Designing a minibinder against [ribosomal protein bS18]-alanine N-acetyltransferase

A loop proline, with binder phenylalanines gathered against its ring, marks this site on the [ribosomal protein bS18]-alanine N-acetyltransferase of Betaproteobacteria. All structures and binding changes described here are computational predictions, not laboratory observations.

Target sequence: MQADDVAYVAALEAQIHAAPWTVANFRDALAAGYSARVGEREERIVAYGVLMPAPGEAQLLNLSVVPDARRAGLGRELLEQFLVDAQRLNAEQVFLEVRVSNLPAIALYECAGFERIARRVAYYPVTLLEESREDALVMRRRISVHWI

Starting binder, 93 residues: SESDERQFYRKEVEFAEALGASPEYLERLRALHEEFEAAKAAAKTEAEEPAVRLKYAKRFGALRLELGHAVSGSEPDDPLYEYLTGEGEVVDQ

Computed backbone of the complex, before any changes:
């Protein structure tokens, strides 16, 4: 993800998510040196994500695929690139948090070797118009240099 | 290994200094690292407890995001900052 991509990515984010990240969020993540990636089809950004470094680990903060491109394996391809980034950061594991209702994403993460480890109560806003919140599922995948 | 946290902290200080971080920022980073080491020590009976690691991953991330914000000049009042600074209760499945 380049600085010039941010406005377009934020526009996609606003269409996809009930509580979208802003242009400022993506700019701050890039300036913070987070691993930020885009997936393209036919010279169009159709997927994106952000990985945050942490002590001995990394956290996948965002992984998104536009609705009309979801069945093409782009989510998995981008996820594998983030797992490589985590390894380059010397992370021993990757954490993520996902809405408990997001069954397609949970299935993607489980197929990629993520395990369900905890639940955060009332973590995500359901919508910007509602005060109610949805639980987050906490998932983890181990990354081992010892697999070699 | 036990040195992963110290290695991370050293790299965080190097990154912050390269971006021109204030002495106040570096002190907050140091204090957070000490707090993390203390929290890990207190959780010794459950050394693999993911909740402690996840909590401090977010705190370090939020602090680094503040540095990124200072460099970018963006407004920080948004969902990413709320996500990193907001803490729902963690319960077992």
């Amino acid at each position: 993800m380049q600085a010039d991509d941010v406005a377009y990515v934020a526009a996609l984010e606003a269409q996809i998510h009930a509580a979208p990240w802003t242009v400022a969020n993506f700019r701050d993540a890039l300036a913070a040196g987070y691993s930020a990636r885009v997936g393209e089809r036919e010279e169009r950004i159709v997927a994106y994500g952000v990985l945050m470094p942490a002590p001995g680990e990394a956290q996948l903060l965002n992984l998104s695929v536009v609705p009309d491109a979801r069945r093409a394996g782009l989510g998995r391809e981008l996820l594998e690139q983030f797992l490589v980034d985590a390894q380059r950061l010397n992370a021993e594991q990757v954490f993520l948090e996902v809405r408990v209702s997001n069954l397609p994403a949970i299935a993607l993460y489980e197929c990629a070797g993520f395990e369900r480890i905890a639940r955060r109560v009332a973590y995500y806003p359901v919508t910007l118009l509602e005060e109610s919140r949805e639980d987050a599922l906490v998932m983890r995948r181990r990354i081992s240099v010892h697999w070699i | 290994s036990e040195s992963d946290e110290r290695q991370f902290y050293r790299k965080e200080v190097e990154f912050a200094e390269a971006l021109g971080a204030s002495p106040e920022y570096l002190e907050r980073l140091r204090a957070l690292h000490e707090e993390f080491e203390a929290a890990k020590a207190a959780a010794k009976t459950e050394a693999e407890e993911p909740a402690v690691r996840l909590k401090y991953a977010k705190r370090f991330g939020a602090l680094r995001l503040e540095l990124g914000h200072a460099v970018s000049g963006s407004e920080p009042d948004d969902p990413l900052y709320e996500y990193l600074t907001g803490e729902g209760e963690v319960v077992d499945q």

The binder's first three helices surround that proline, target Pro55, and helix 3 also crosses the target's sheet. A loop and helix 4 lie near target Trp21, Asn25 and Asp28, while a closing strand pairs with the backbone of target Arg119 and Val121. Each mutant is made from, and compared with, the best binder so far, called the working design. Mutations always refer to binder residues.

1. What does Lys11Ala+Ala62Glu+Tyr83Leu do? Lys11 and Ala62 only graze the target, whereas Tyr83 in helix 4 hydrogen-bonds to target Gln59 and Glu97 and rests against Leu61, Tyr123 and Tyr124. Result: The mutant is predicted to bind more weakly, so the start remains the working design. No reliable pose emerges, and the loss cannot be assigned to any one mutation.

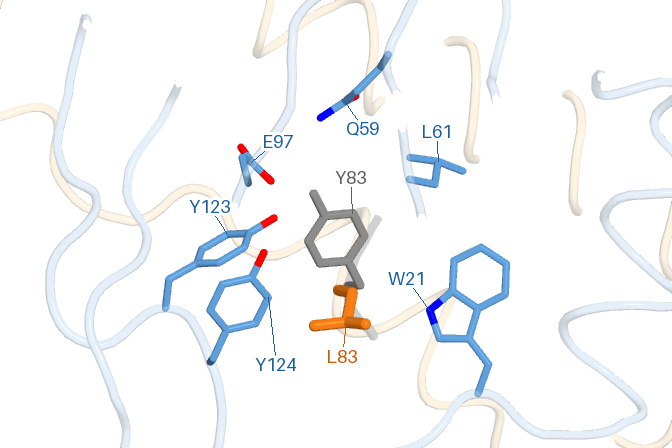
Tyr83Leu, with the old side chain gray, the new one orange and target residues, including Gln59, Glu97 and Tyr123, blue. Only one of the repeated predictions is pictured each time, with dashes for its possible hydrogen bonds; some don't hold up in repeat predictions, and the text doesn't count them.

2. How does Asp78Ser fare? This loop aspartate hydrogen-bonds to target Asn25 but sits near the similarly charged Asp28. Result: Predicted binding is much weaker, and aspartate stays. The mutant cannot be placed with confidence; perhaps serine is too short to hold the loop against target Asn25.

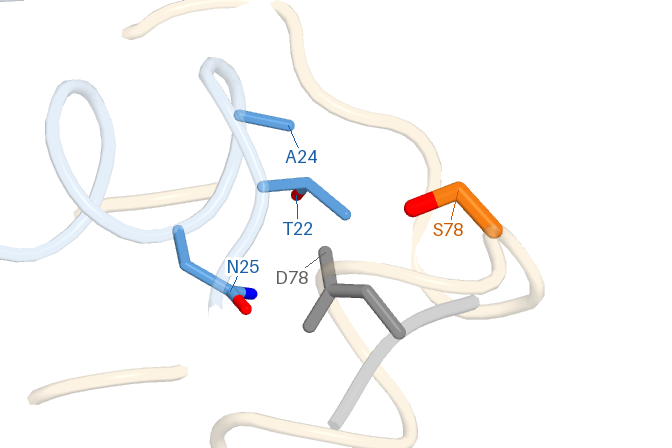
Asp78Ser laid onto the earlier design's pose, near target Thr22, Ala24 and Asn25.

3. What follows from Val90Tyr, in the binder's strand, where valine leans on target Arg120? Result: This mutant is predicted to bind much more tightly and becomes the working design. Tyrosine touches target Ala118 as well as Arg120, and binder Gln93 gains a backbone hydrogen bond with target Ile117. The broad ring probably covers more of the sheet and steadies the strand pairing.

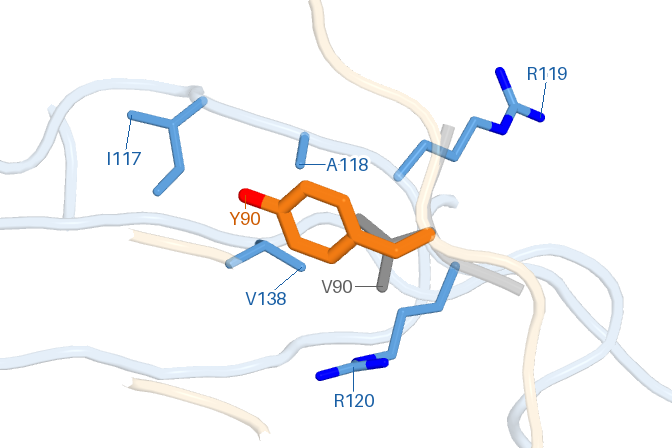
Val90Tyr beside target Ile117, Ala118, Arg119, Arg120 and Val138.

4. What happens with Pro50Ile in helix 3, where proline touches target Phe95? Result: Tighter binding is predicted, and Ile50 is carried forward. It lies against target Ile117, while binder Ala57 and Lys58 gain contact with target Gln59. A branched hydrocarbon likely suits this nonpolar patch, and removing proline may also let the helix settle differently.

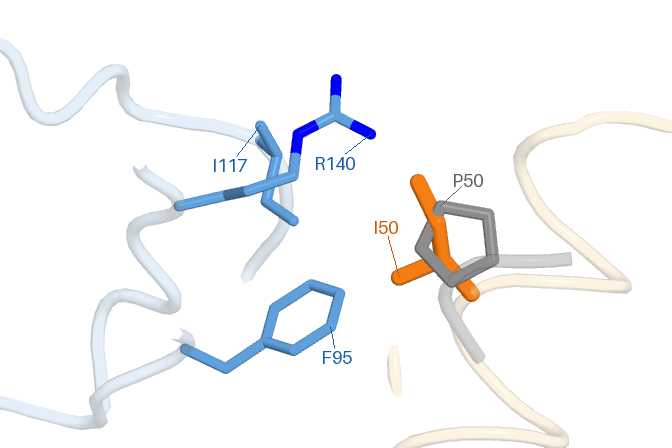
Pro50Ile with target Phe95, Ile117 and Arg140.

5. What does Ile50Gln do at the same position, where isoleucine meets target Ile117? Result: The mutant is predicted to bind much more weakly, so Ile50 remains. Glutamine only skims target Phe95, Ile117 and their neighbours, and the helix loses its recent contacts with target Gln59. A polar amide seems a poor partner for this greasy surface.

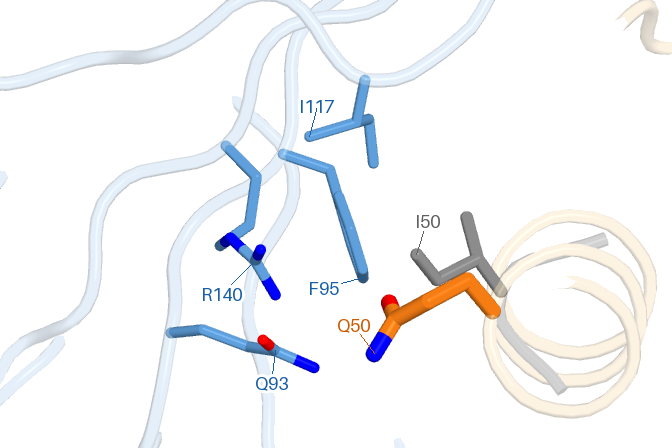
Ile50Gln among target Gln93, Phe95, Ile117 and Arg140.

6. How does Asp4Leu+Ser74Phe+Tyr83Leu compare? Asp4 in helix 1 touches target Gly56 near the acidic Glu92, loop residue Ser74 touches target Ala24, and Tyr83 lies against target Leu61, Glu97 and Tyr123. Result: Predicted binding is about the same, and the working design stands. Leu4 meets target Gly56 and Glu92, Phe74 finds no lasting partner, and Leu83 keeps only target Leu61. Relief of charge repulsion may offset losses elsewhere, but Tyr83 appears replaceable in this combination.

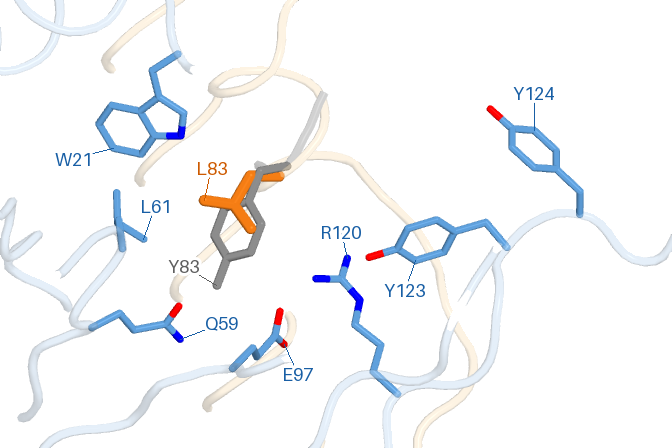
Tyr83Leu with target residues including Leu61, Glu97 and Tyr123.

7. What comes of Gly68Val in helix 3, where glycine hardly reaches target Asp28, Ala31 and Ala32? Result: The mutant is predicted to bind about as tightly and is set aside. Valine settles against both alanines, but binder Gly61 and Ser72 lose hydrogen bonds to target Tyr34 and Asp28, respectively. The gain and losses may cancel.

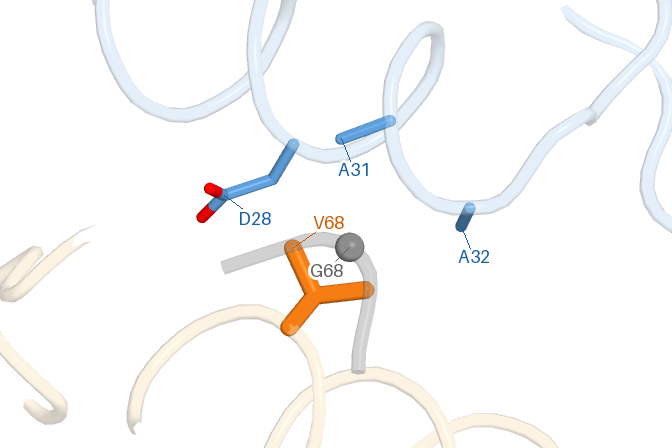
Gly68Val facing target Asp28, Ala31 and Ala32.

8. What is the effect of Asp4Pro, which replaces the acid beside target Gly56 and Glu92? Result: Modelled binding is essentially unchanged, so the working design is kept. Proline rests on target Glu92, but binder Glu5 now approaches that same acid. The repulsion may simply have moved along the helix.

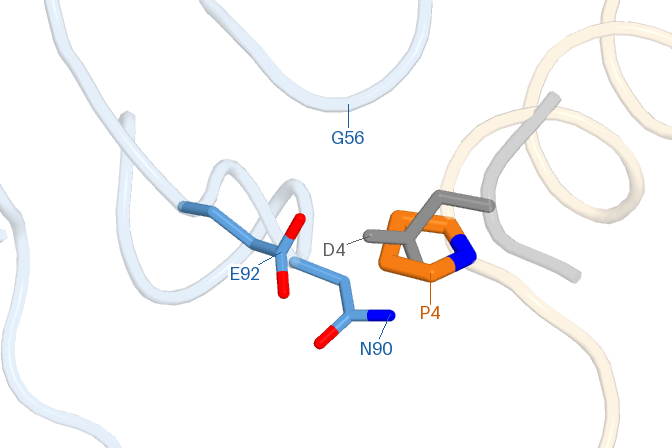
Asp4Pro near target Gly56, Asn90 and Glu92.

9. How does Phe15Tyr+Glu75Arg+Leu80Arg fare? Phe15 in helix 1 touches target Ala32, and loop residue Glu75 brushes target Ala24 and Asp28. Leu80 in helix 4 nestles against target Trp21 and Asn25. Result: It is predicted to bind much more weakly and is dropped. The binder shifts, Tyr15 hydrogen-bonds to the backbone of target Ala31, and Arg75 has no stable contact. Arg80 keeps its backbone bond to target Asn25 but loses the side-chain packing, a plausible cause that is not tested alone.

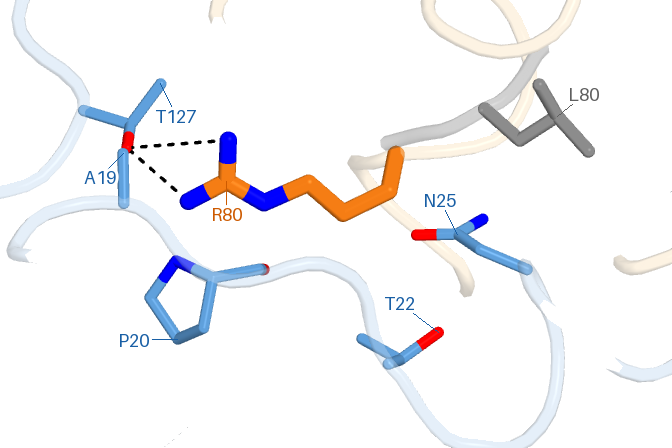
Leu80Arg, with the old binder laid onto the new pose, near target Pro20, Thr22 and Asn25.

10. What about Asp78Lys+Leu80Gln+Tyr83Leu? Asp78 and the backbone of Leu80 hydrogen-bond to target Asn25, Leu80 also touches target Trp21, and Tyr83 meets target Leu61, Glu97 and Tyr123. Result: The prediction is weaker binding, and none of these mutations is kept. In a shifted pose, Gln80 still touches target Trp21 and Asn25, but Lys78 and Leu83 scarcely reach the target. The lost hydrogen bonds to target Asn25 may matter, though the mutations' effects cannot be separated.

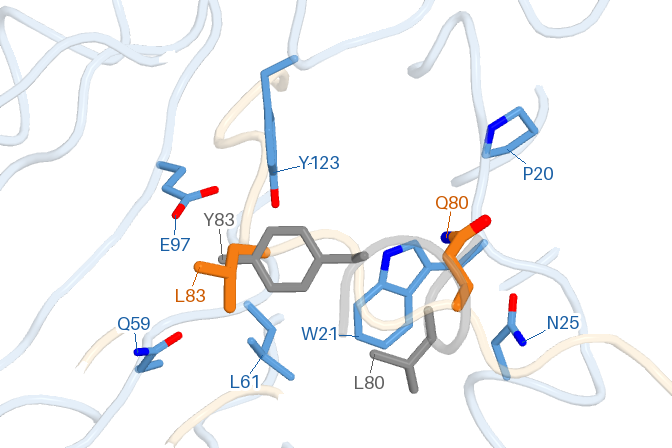
Tyr83Leu and Leu80Gln, with the old binder laid onto the new pose, near target Trp21, Asn25 and Tyr123.

11. What does Arg64His do in helix 3? The arginine hydrogen-bonds to the backbone of target Ala32 and lies against Tyr34. Result: Predicted binding holds roughly level, and Arg64 stays. Histidine makes only glancing contact, while binder Glu5 and His33 now touch target Pro55. The arginine's hydrogen bond seems dispensable, perhaps because other contacts compensate.

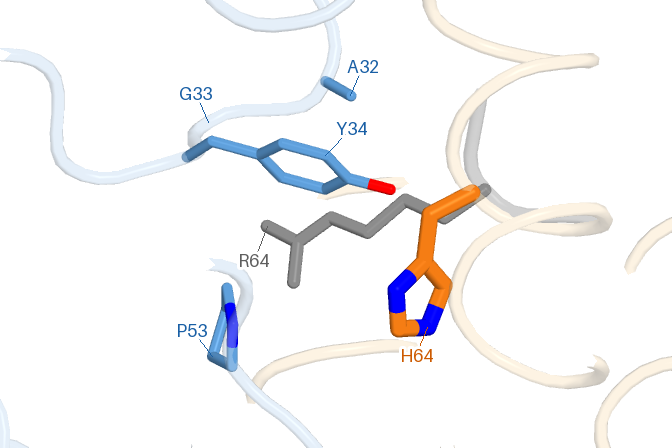
Arg64His beside target Ala32, Gly33, Tyr34 and Pro53.

12. What does Arg64Trp do at that same spot beside target Ala32 and Tyr34? Result: This mutant is predicted to bind much more weakly and is discarded. Tryptophan presses on target Tyr34 and Pro53, while binder Arg53 and Ala57 lose contacts with target Pro55 and Gln59. The bulky ring may displace helix 3. The lost Arg53 bond alone is an unlikely explanation, since the histidine mutant loses it too.

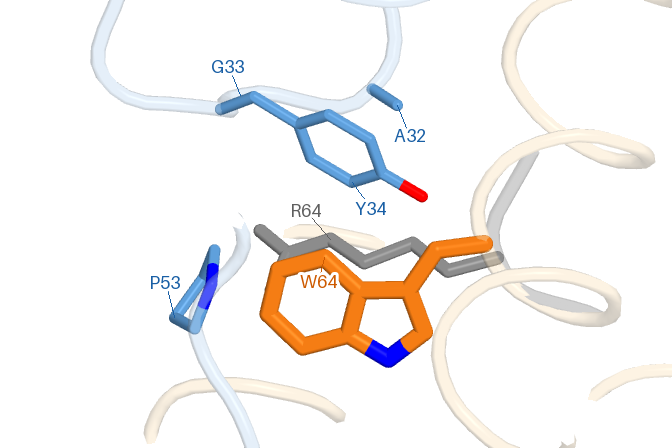
Arg64Trp beside target Ala32, Gly33, Tyr34 and Pro53.

13. How does Ala57Lys compare, where a small helix 3 residue touches target Gln59? Result: Binding is predicted to be weaker, so alanine is retained. Lysine nevertheless forms a salt bridge with target Glu57, hydrogen-bonds to Gln59 and touches Phe95, while binder Lys58 loses its own bond to Gln59. These contacts do not readily explain the outcome; partly burying a charge may cost more than they repay.

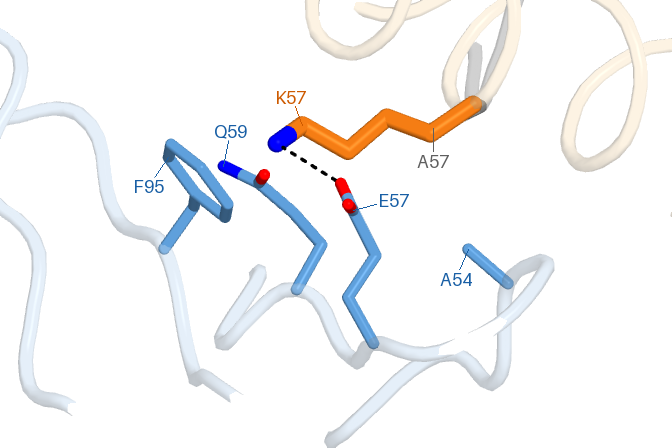
Ala57Lys among target Ala54, Glu57, Gln59 and Phe95.

14. What follows from Ile50Trp+Lys58Gln+Gly88Tyr? Ile50 touches target Ile117, Lys58 in helix 3 forms a salt bridge with target Glu97 and a hydrogen bond with Gln59, and loop residue Gly88 grazes target Arg120. Result: The mutant is predicted to bind much more weakly, leaving the working design as it is. Trp50 meets target Ile117 and Arg140, Gln58 bonds to target Arg120, and Tyr88 reaches target Tyr123. The missing salt bridge or the added bulk could be responsible.

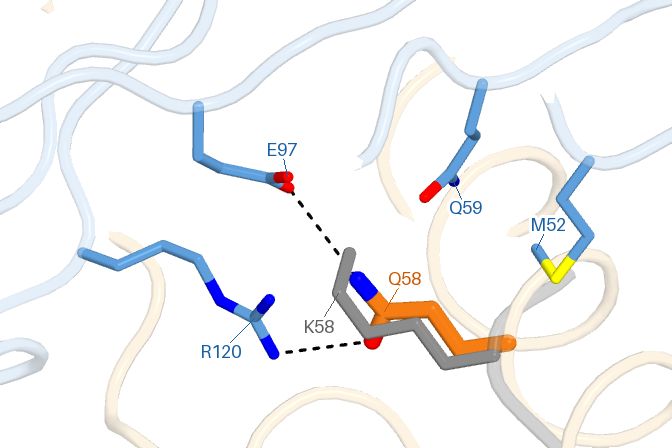
Lys58Gln with target Met52, Gln59, Glu97 and Arg120.

15. What happens with Asp4Pro+Gly68Val+Asp92Phe? Asp4 sits by target Gly56 and Glu92, Gly68 faces target Ala31 and Ala32, and strand residue Asp92 just brushes target Ile117. Result: The combination is predicted to bind more tightly and becomes the working design. Pro4 touches target Glu92, Val68 fits against target Asp28, Ala31 and Ala32, and Phe92 covers target Ala118. The first two mutations are neutral singly, which suggests either a contribution from Phe92 or a joint effect.

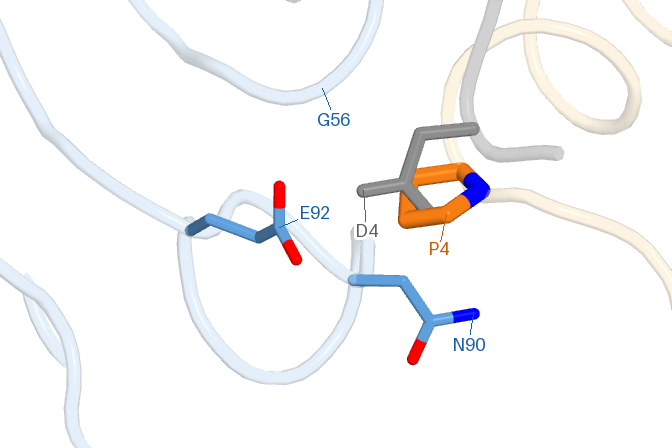
Asp4Pro with target Gly56, Asn90 and Glu92.

16. What does Ser72Arg do in helix 3, where serine now has no consistent partner? Result: Little change in binding is predicted, and the mutant is not adopted. Arginine forms a salt bridge with target Asp28 and lies along Arg27, whose positive charge may offset the attraction.

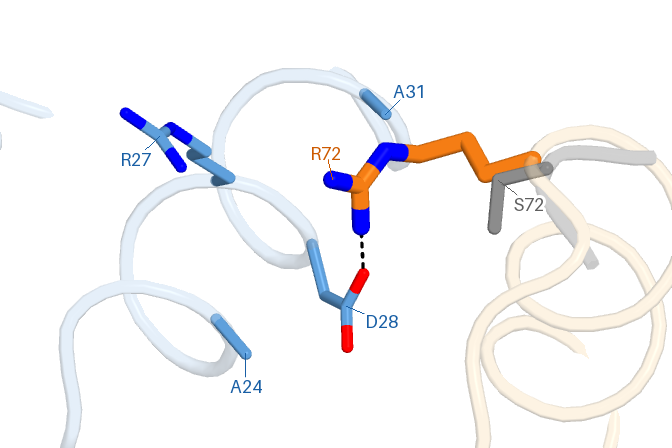
Ser72Arg near target Ala24, Arg27, Asp28 and Ala31.

17. How does Arg64Thr fare, with arginine now touching target Ala32 and bonding to its backbone? Result: The mutant is predicted to bind about equally well, so Arg64 remains. Threonine still touches target Ala32, and binder Ser74 gains a hydrogen bond to target Asp28. Taken with histidine and tryptophan, this suggests that avoiding a very large ring matters more here than keeping a charge.

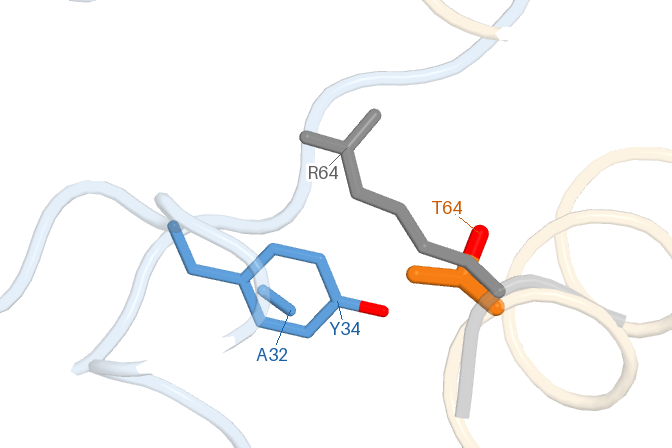
Arg64Thr beside target Ala32 and Tyr34.

18. What comes of Phe15Arg+Ser72Arg+Gly86Ser? Phe15 touches target Ala32, Ser72 lacks a steady partner, and loop residue Gly86 bonds through its backbone to target Arg120. Result: This mutant is predicted to bind more tightly, and all three mutations are kept. Ser86 adds a side-chain hydrogen bond to target Arg120, Arg15 only skims target Ala32 and Gly33, and Arg72 sits near the like charge of target Arg27. The serine's bond is a plausible contributor, but no mutant isolates it.

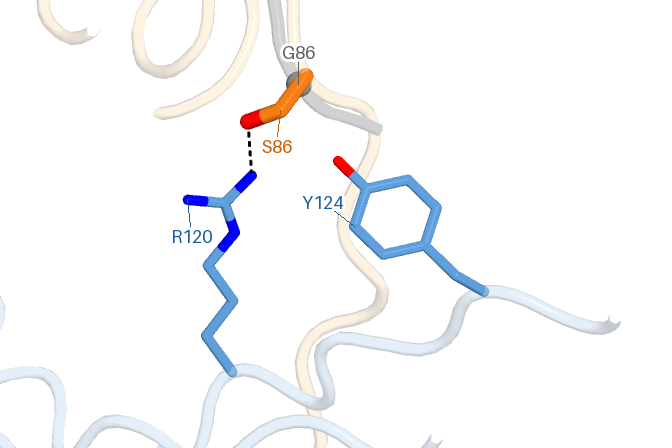
Gly86Ser with target Arg120 and Tyr124.

The best design overall carries Asp4Pro+Phe15Arg+Pro50Ile+Gly68Val+Ser72Arg+Gly86Ser+Val90Tyr+Asp92Phe. It is predicted to bind much more tightly than the start, with a confidently modelled interface.

Final sequence: SESPERQFYRKEVERAEALGASPEYLERLRALHEEFEAAKAAAKTEAEEIAVRLKYAKRFGALRLELVHAVRGSEPDDPLYEYLTSEGEYVFQ

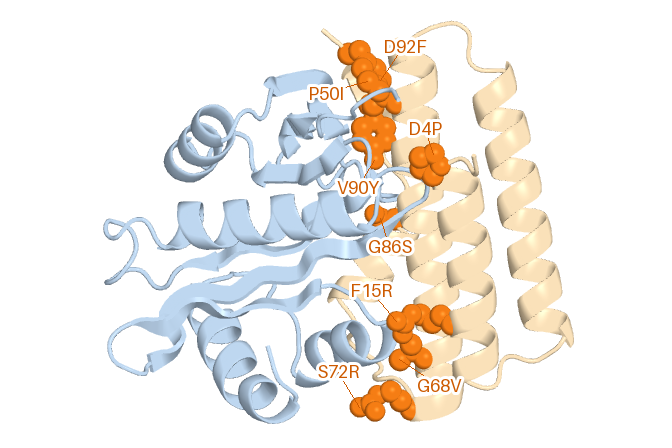
The whole final complex, with the target pale blue, the binder pale orange and side chains that differ from the start as orange spheres.

What does this target want from a binder? The predictions favor a strand paired with target Arg119 and Val121 and bearing an aromatic side chain at position 90. In the final model, Tyr90 lies against target Arg120 and Val138 and hydrogen-bonds to Glu97. They also favor a medium-sized nonpolar residue at binder position 50, against target Phe95 and Ile117. Binder Phe92 and Ser86 add packing and a hydrogen bond along the target's strand, though their support comes only from combinations.

The favored models also keep binder Phe8, Phe36 and Phe60 around target Pro55, a hydrogen-bonding Asp78 at target Asn25, a nonpolar Leu80 on target Trp21, and a positive Lys58 at target Glu97. Binder positions 4, 68 and 72 appear tolerant, and position 64 accepts smaller residues. The predictions argue against glutamine at 50, lysine at 57, tryptophan at 64 and serine at 78, and against assuming that an extra salt bridge means tighter binding.